# Tuning a minibinder against a Clostridiaceae HDIG domain protein

The target was an HDIG domain-containing protein from Clostridiaceae, possibly just one domain of it. The site was a mostly helical surface where nonpolar side chains lay among charged ones.

Target sequence: MKDKKEIFKEIDIHLLMDKKPSDYLSRLFEDEFVSKTYPFTMINDLKKIEQNRKYHPEGDVFTHTLMVVDEAASRREKSKDPRVFMWAAFLHDIGKAPTTRVTEGRVTSYNHEKFGSKMAYEFLKEFTDDDEFIKKVVAMVRWHMEALYVIKNMAFSSIGEMLKEVSLDEIALLNLCDRIGRGDMSDEKVRDEMKGIKMFVEKCKEYKGHKT

Starting minibinder, 71 residues: QDDFYYDEEFAYDLVEYLEEYAKNRKTNPDYRFSPGTKHFLRRILRAFERHARRQGNLELAAKLAAVLKEL

Predicted starting complex, target first:
Amino acid sequence: MKDKKEIFKEIDIHLLMDKKPSDYLSRLFEDEFVSKTYPFTMINDLKKIEQNRKYHPEGDVFTHTLMVVDEAASRREKSKDPRVFMWAAFLHDIGKAPTTRVTEGRVTSYNHEKFGSKMAYEFLKEFTDDDEFIKKVVAMVRWHMEALYVIKNMAFSSIGEMLKEVSLDEIALLNLCDRIGRGDMSDEKVRDEMKGIKMFVEKCKEYKGHKT
Amino acid sequence: QDDFYYDEEFAYDLVEYLEEYAKNRKTNPDYRFSPGTKHFLRRILRAFERHARRQGNLELAAKLAAVLKEL
Repeated sequence: MKDKKEIFKEIDIHLLMDKKPSDYLSRLFEDEFVSKTYPFTMINDLKKIEQNRKYHPEGDVFTHTLMVVDEAASRREKSKDPRVFMWAAFLHDIGKAPTTRVTEGRVTSYNHEKFGSKMAYEFLKEFTDDDEFIKKVVAMVRWHMEALYVIKNMAFSSIGEMLKEVSLDEIALLNLCDRIGRGDMSDEKVRDEMKGIKMFVEKCKEYKGHKT
Repeated sequence: QDDFYYDEEFAYDLVEYLEEYAKNRKTNPDYRFSPGTKHFLRRILRAFERHARRQGNLELAAKLAAVLKEL
């Protein structure tokens, strides 16, 4: 007999301990009980969410999520809070299920990080009353797109708000995993993404007045 | 606890989003949320309605209740 709280504990262990958590997670979500049981339905629904194939040759958001989790697992020793970091990687795109639109071949997911932060809260609240853990994961999900916005020179009074809620190093590490957790990532492309993350970090330090 | 979850600006965005969803369903009956997404939306709408009412924003509370009824 399956118990969703035991499944949560197993996911937690595998996220924290596995070299390649995607092997466990892909098998887990083939199970009918898991795929149909709330809140795991939030993750399973991502299997139906297509992405722009130009930027995501791996296809759907569930496949992308598992690739991001594997990149995060290879780097979680660099995190000061690996459990928060790994759960943030696993939950980061759940907001795409209600927000993704396909119009004339164009795929958009506006506001998915804000929807995703609320969904991450509901997901974790099913299993734990550790409000500090929940708050940290939710904040990482809320801000996981900010590096892209900063790199693209979008107007950003929001750097200050982000830095009140997340560690710069932690959100930068998550964003790196998100950007390289895609199909067709050569070593050169990985190095280019690392340069972009360095640029993001430098811009956030400039906001804090670190370079002046 | 509920302070870091409740977000009045997002509550207005959510109302607008779900009003658009209801409109789109009328022209495409296959356009609908999964059961899991509906469950999430009912939970957040109920929570946000309670918070808006407690804070005295009865117009927002009524809008949240209305879109919840349409789910």

On the target, M42, P98, F115 and M119 offered hydrophobic surface, along with the rings of Y38 and Y121. Its charged residues at the site included D45, R101, K114, K118, E122 and K135.

Every structure and outcome here came from computational prediction, and none was measured at the bench. A script chose the swaps, and each variant was compared with the parent sequence, meaning the best design up to that point.

## The N-terminal loop and helix 1

The first variant was F4M, in the binder's N-terminal loop, where the phenylalanine had rested against target Y121 and K135. It ranked far worse than the starting design and was dropped. Methionine touched the same residues, so the contacts alone did not explain the loss. A flat, rigid ring may have fitted between the tyrosine and the lysine's aliphatic stem better than a flexible chain did.

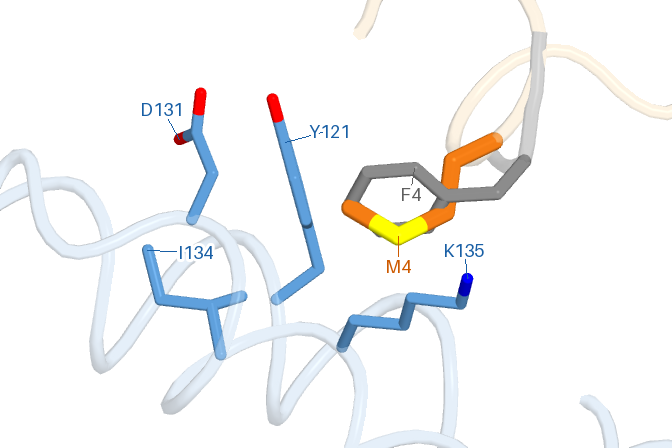
Binder swap F4M near target Y121 and K135, with the old side chain in gray, the new one in orange and target residues in blue. Here and below, any dashes link polar atoms that lie close in one sampled model; some don't hold up in repeat predictions, and the text doesn't count them.

Y17L changed a helix 1 tyrosine that lay against target R101 and F115 and hydrogen-bonded to R101 and the backbone of P98. Predicted binding improved, and this became the parent sequence. Leucine gave up those hydrogen bonds and packed against target T99 and F115. Elsewhere, binder D13 gained a salt bridge to target K114, and binder T37 a hydrogen bond to target D45. The smaller side chain perhaps let the binder settle more comfortably while still covering F115.

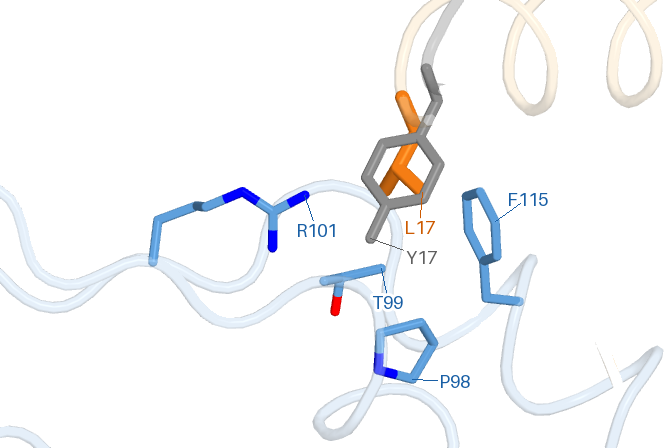
Binder swap Y17L beside target P98, T99, R101 and F115.

## The loop before helix 2 and other interface positions

S34P replaced a serine in the loop before helix 2 that had hydrogen-bonded to target D45. The swap was predicted to boost binding and was carried forward with L17. Proline sat against D45, while the backbone of binder G36 now hydrogen-bonded to that aspartate. Binder D7 also formed a salt bridge with target K118, and binder L17 reached target P98. Proline restricts the backbone, so it plausibly held the start of helix 2 toward the carboxylate, a natural partner for the free amide groups of a helix's first turn.

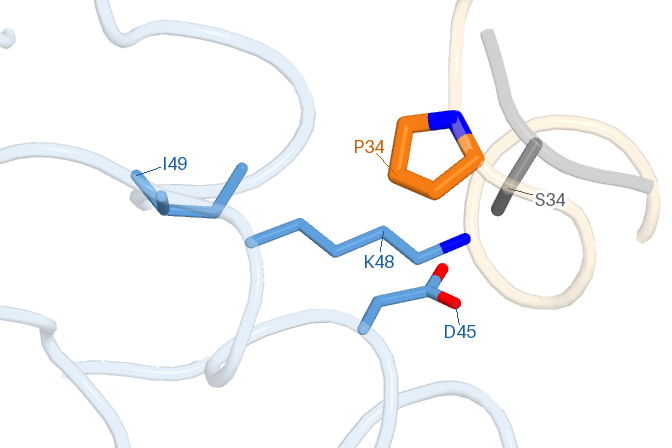
Binder swap S34P with target D45, K48 and I49.

The next variant combined F4Y, L17I, Y31E and P34A. In the parent sequence, binder F4 touched target E122, L17 lay on P98 and F115, Y31 hydrogen-bonded to R101, and P34 met D45. Predicted binding was sharply reduced, and none of these swaps was kept.

The binder shifted on the target. Its Y4 contacted target Y121, K135 and V138, and its Y5 picked up E122. Binder I17 kept only F115, E31 had no lasting partner, and A34 stayed on D45. A β-branched residue in helix 1, a looser loop or the lost bond to R101 could each have contributed, but their effects could not be separated.

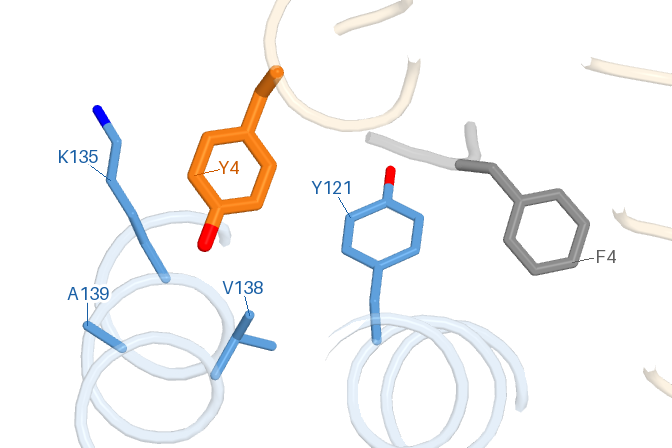
Binder swap F4Y near target Y121, K135 and V138, with the old binder laid onto the new pose.

## Contacts around target F115 and K118

F40W enlarged a helix 2 residue that sat among target M42, K118, M119 and E122. Predicted binding was essentially unchanged, so the parent sequence stayed as it was. Tryptophan kept those neighbors, added target Y38 and F115, and hydrogen-bonded to E122. Binder D7 gained packing against target K118, but binder L14 lost its contact with F115. The larger ring may have partly traded one contact for another.

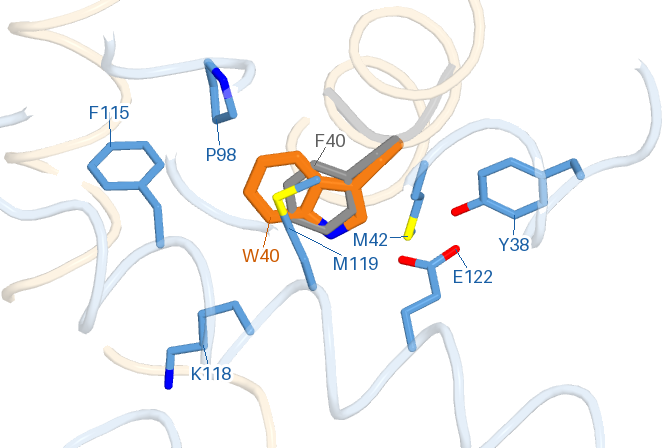
Binder swap F40W among target Y38, M42, F115, K118, M119 and E122.

In the N-terminal loop, Y5D replaced a tyrosine whose backbone hydrogen-bonded to target K118. The variant ranked about level with the parent sequence and was not adopted. Aspartate made no persistent contact with the target, which suggested that neither the ring nor that bond was contributing much in this background.

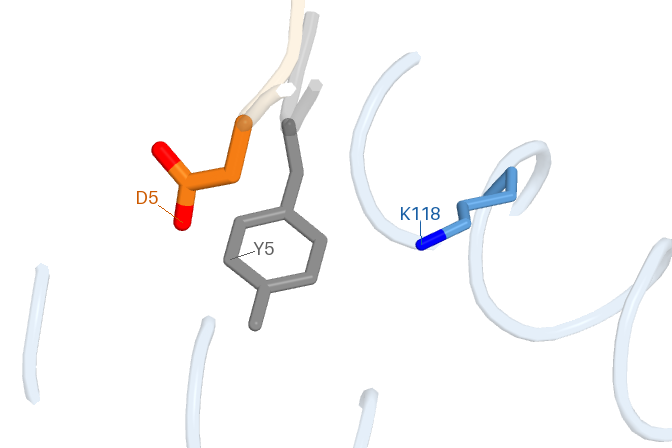
Binder swap Y5D beside target K118.

D13L, N24K, F40W and V67A then came together. On helix 1, D13 had only grazed target N111, K114 and F115, and N24 had just brushed R101. Binder F40 sat among target M42, K118, M119 and E122, while V67 on helix 3 had no regular contact with the target. The combination was predicted to be helpful, and all four swaps entered the parent sequence.

Binder L13 now lay against target F115, and W40 again extended to Y38 and F115, while K24 and A67 made no stable target contacts. Binder F4 gained target K135 and V138, Y5 hydrogen-bonded to E122, and L14 again lost F115. Placing leucine instead of a carboxylate beside a phenyl ring made chemical sense, but no variant isolated that swap. Since F40W alone had been neutral, the gain probably needed at least one of the others.

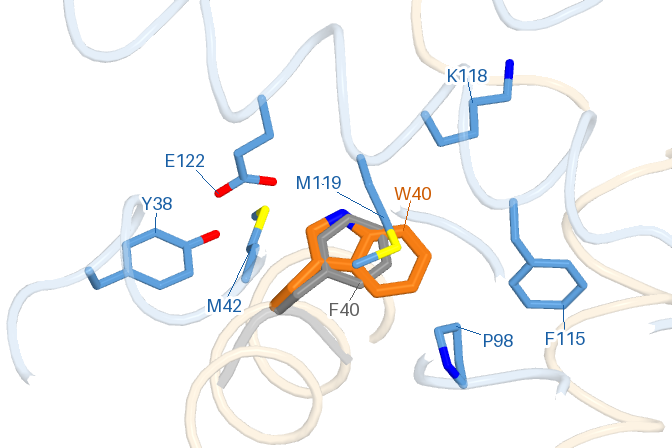
Binder swap F40W in the combined variant, with target Y38, M42, F115, K118, M119 and E122.

## Contacts with target D45 and R101

T37M altered a threonine near the start of helix 2 that hydrogen-bonded to target D45 through both backbone and side chain, and also touched A97 and P98. It was predicted to diminish binding greatly and was discarded. Methionine retained A97 and P98 and reached target M119, but the bonds to D45 disappeared, and binder R43 lost its packing against target Y38. Threonine likely suited this spot because it offered a hydroxyl to the aspartate while remaining small enough to pack close by.

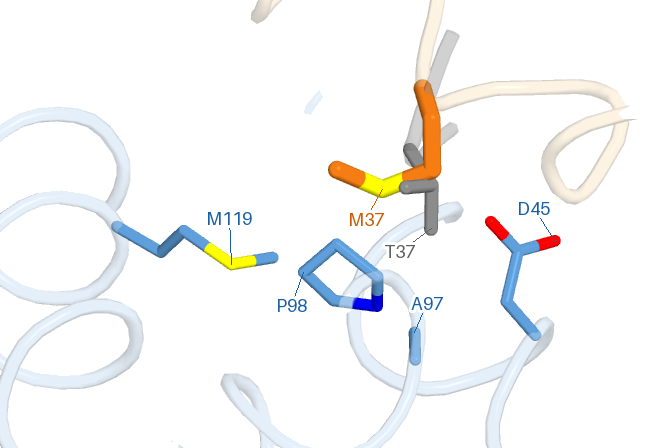
Binder swap T37M with target D45, A97, P98 and M119.

E20R reversed the charge of a helix 1 glutamate that lay against target R101 and formed a salt bridge with it. The swap was predicted to be harmless, though it offered no gain and was not kept. Arginine found no steady partner on the target. The salt bridge was probably worth little, as is common when water competes for both charges.

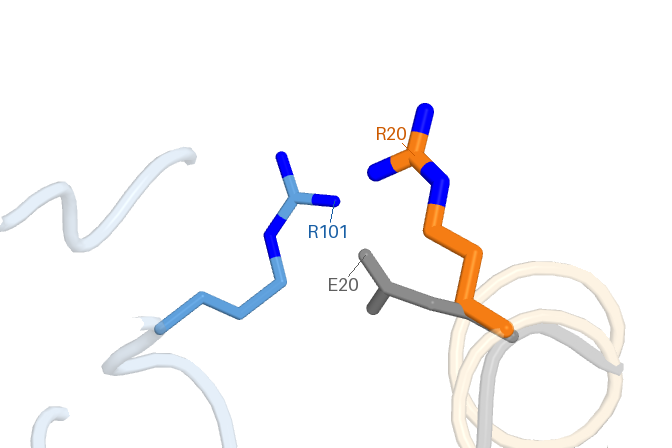
Binder swap E20R beside target R101.

## Along the N-terminus and helix 1

Near the beginning of the chain, D2F replaced an aspartate that hydrogen-bonded to target Y121. The ranking hardly moved, and D2 was retained. Phenylalanine did not settle on the target, so the bond was lost with nothing in its place. A mobile chain end could explain why that mattered so little.

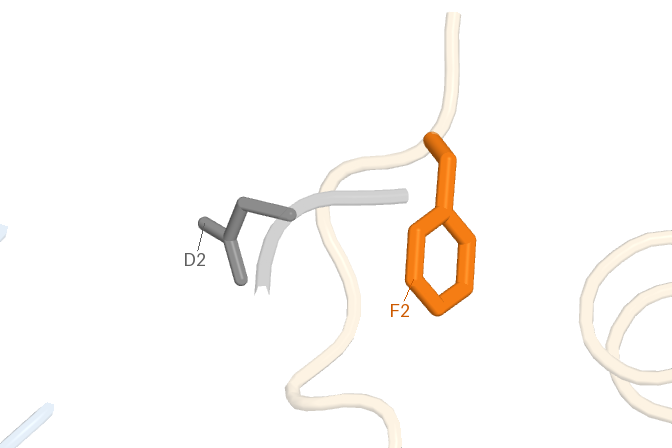
Binder swap D2F, with the old binder laid onto the new pose and no target residue close enough to be drawn.

F10Q put a polar amide in place of a helix 1 ring that had nestled against target K114, F115 and K118. Predicted binding fell steeply, and the variant was rejected. It could not be placed reliably on the target, so there were no new contacts to read. The phenylalanine had presumably acted as an anchor, covering F115 and the hydrocarbon stems of the lysines in a way glutamine could not.

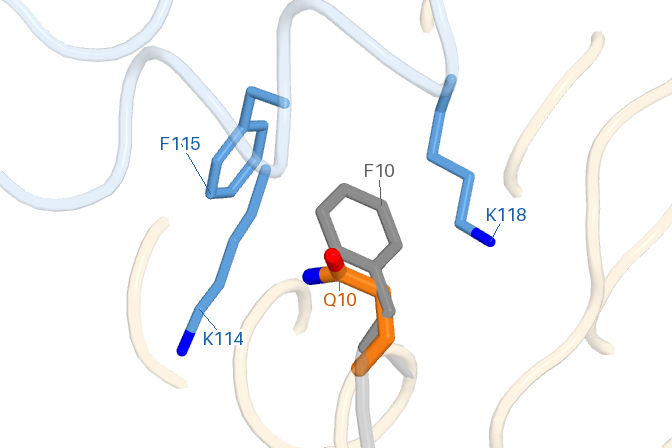
Binder swap F10Q with target K114, F115 and K118, the variant laid onto the earlier design's pose.

Q1N shortened the binder's first residue, which had only skimmed target Y121. This left predicted binding about the same, and the parent sequence stood. Asparagine made glancing contact with target Y121 and K125, while binder F4 lost touch with target V138. The terminal side chain seemed too loosely engaged for a conservative swap to matter.

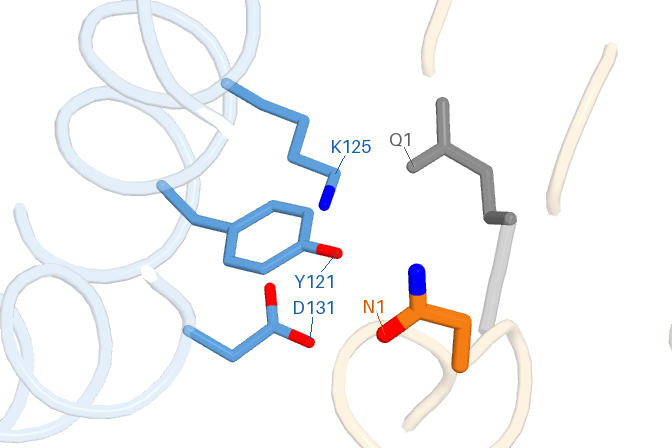
Binder swap Q1N near target Y121, K125 and D131, with the old binder laid onto the new pose.

E20M returned to the glutamate paired with target R101, this time with an uncharged side chain. It ranked neither appreciably better nor worse and was not carried forward. Methionine still leaned on R101 but could form no salt bridge. Together with E20R, this suggested that charge at binder position 20 was of little consequence.

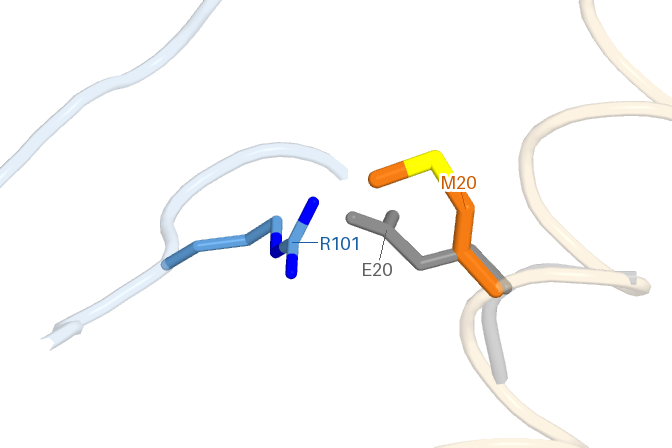
Binder swap E20M beside target R101.

## The binding face of helix 2

G36R added a long, charged side chain at the start of helix 2, where the glycine backbone had hydrogen-bonded to target D45. The swap was predicted to be very harmful, and glycine stayed. No trustworthy bound arrangement emerged. Although arginine can pair with aspartate, the likelier effect here was crowding, or a change in backbone geometry that kept the helix from approaching D45.

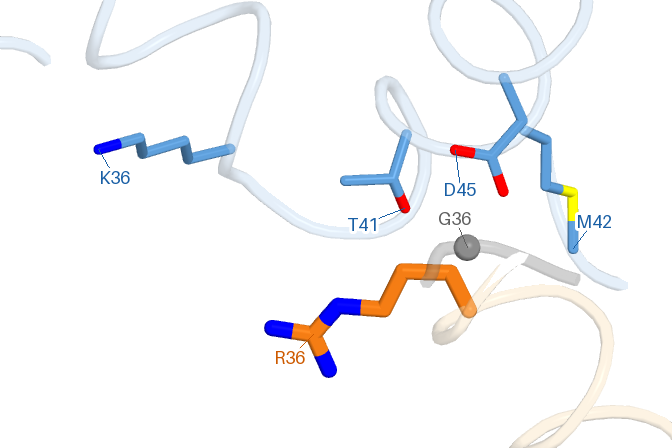
Binder swap G36R with target K36, T41, M42 and D45.

W40E exchanged the tryptophan spanning target Y38, M42, F115, K118, M119 and E122 for glutamate. The variant ranked far below the parent sequence and was set aside. Its position on the target was too uncertain to assign contacts. The swap probably left the methionine-rich patch uncovered and brought a negative charge close to target E122. With phenylalanine and tryptophan performing alike, the position appeared to need a large hydrophobic group without favoring either ring.

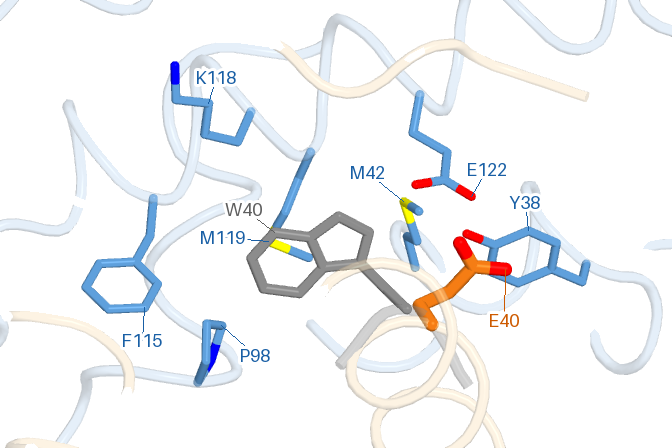
Binder swap W40E among target Y38, M42, F115, K118, M119 and E122, the variant laid onto the earlier design's pose.

## The interface as a whole

The best design carried D13L, Y17L, N24K, S34P, F40W and V67A. It ranked far better than the starting design, and its interface was predicted with confidence.

Final sequence: QDDFYYDEEFAYLLVELLEEYAKKRKTNPDYRFPPGTKHWLRRILRAFERHARRQGNLELAAKLAAALKEL

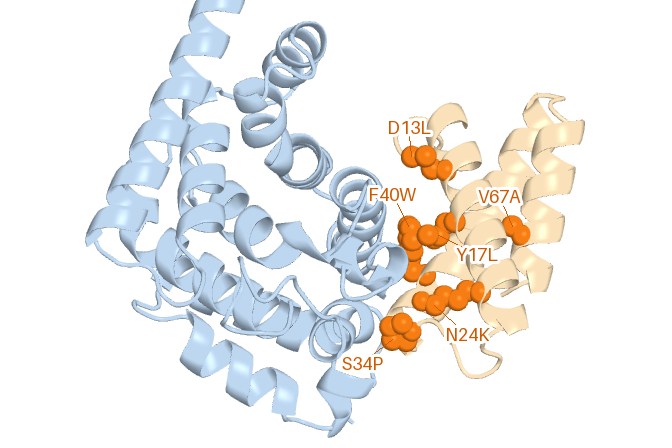
The whole final complex, with the target in pale blue, the binder in pale orange and side chains that differ from the start as orange spheres.

The predictions favored aromatic anchors on the binder: F4 against target Y121, K135 and V138, F10 against K114, F115 and K118, and phenylalanine or tryptophan at position 40 over M42 and M119. Beside target F115, they preferred leucine to tyrosine at binder position 17. Leucine at 13 also fitted there, although it was tested only in combination. At target D45, they favored a compact entry into helix 2, with proline at 34, glycine at 36 and a hydrogen-bonding threonine at 37.

Binder positions 1, 2, 5 and 20 tolerated the swaps tried, even where a polar contact was lost. For predicted binding, the changes to avoid were replacing an aromatic anchor with a flexible, polar or charged side chain, putting a bulky residue at position 36, and giving up the threonine's bonds to target D45.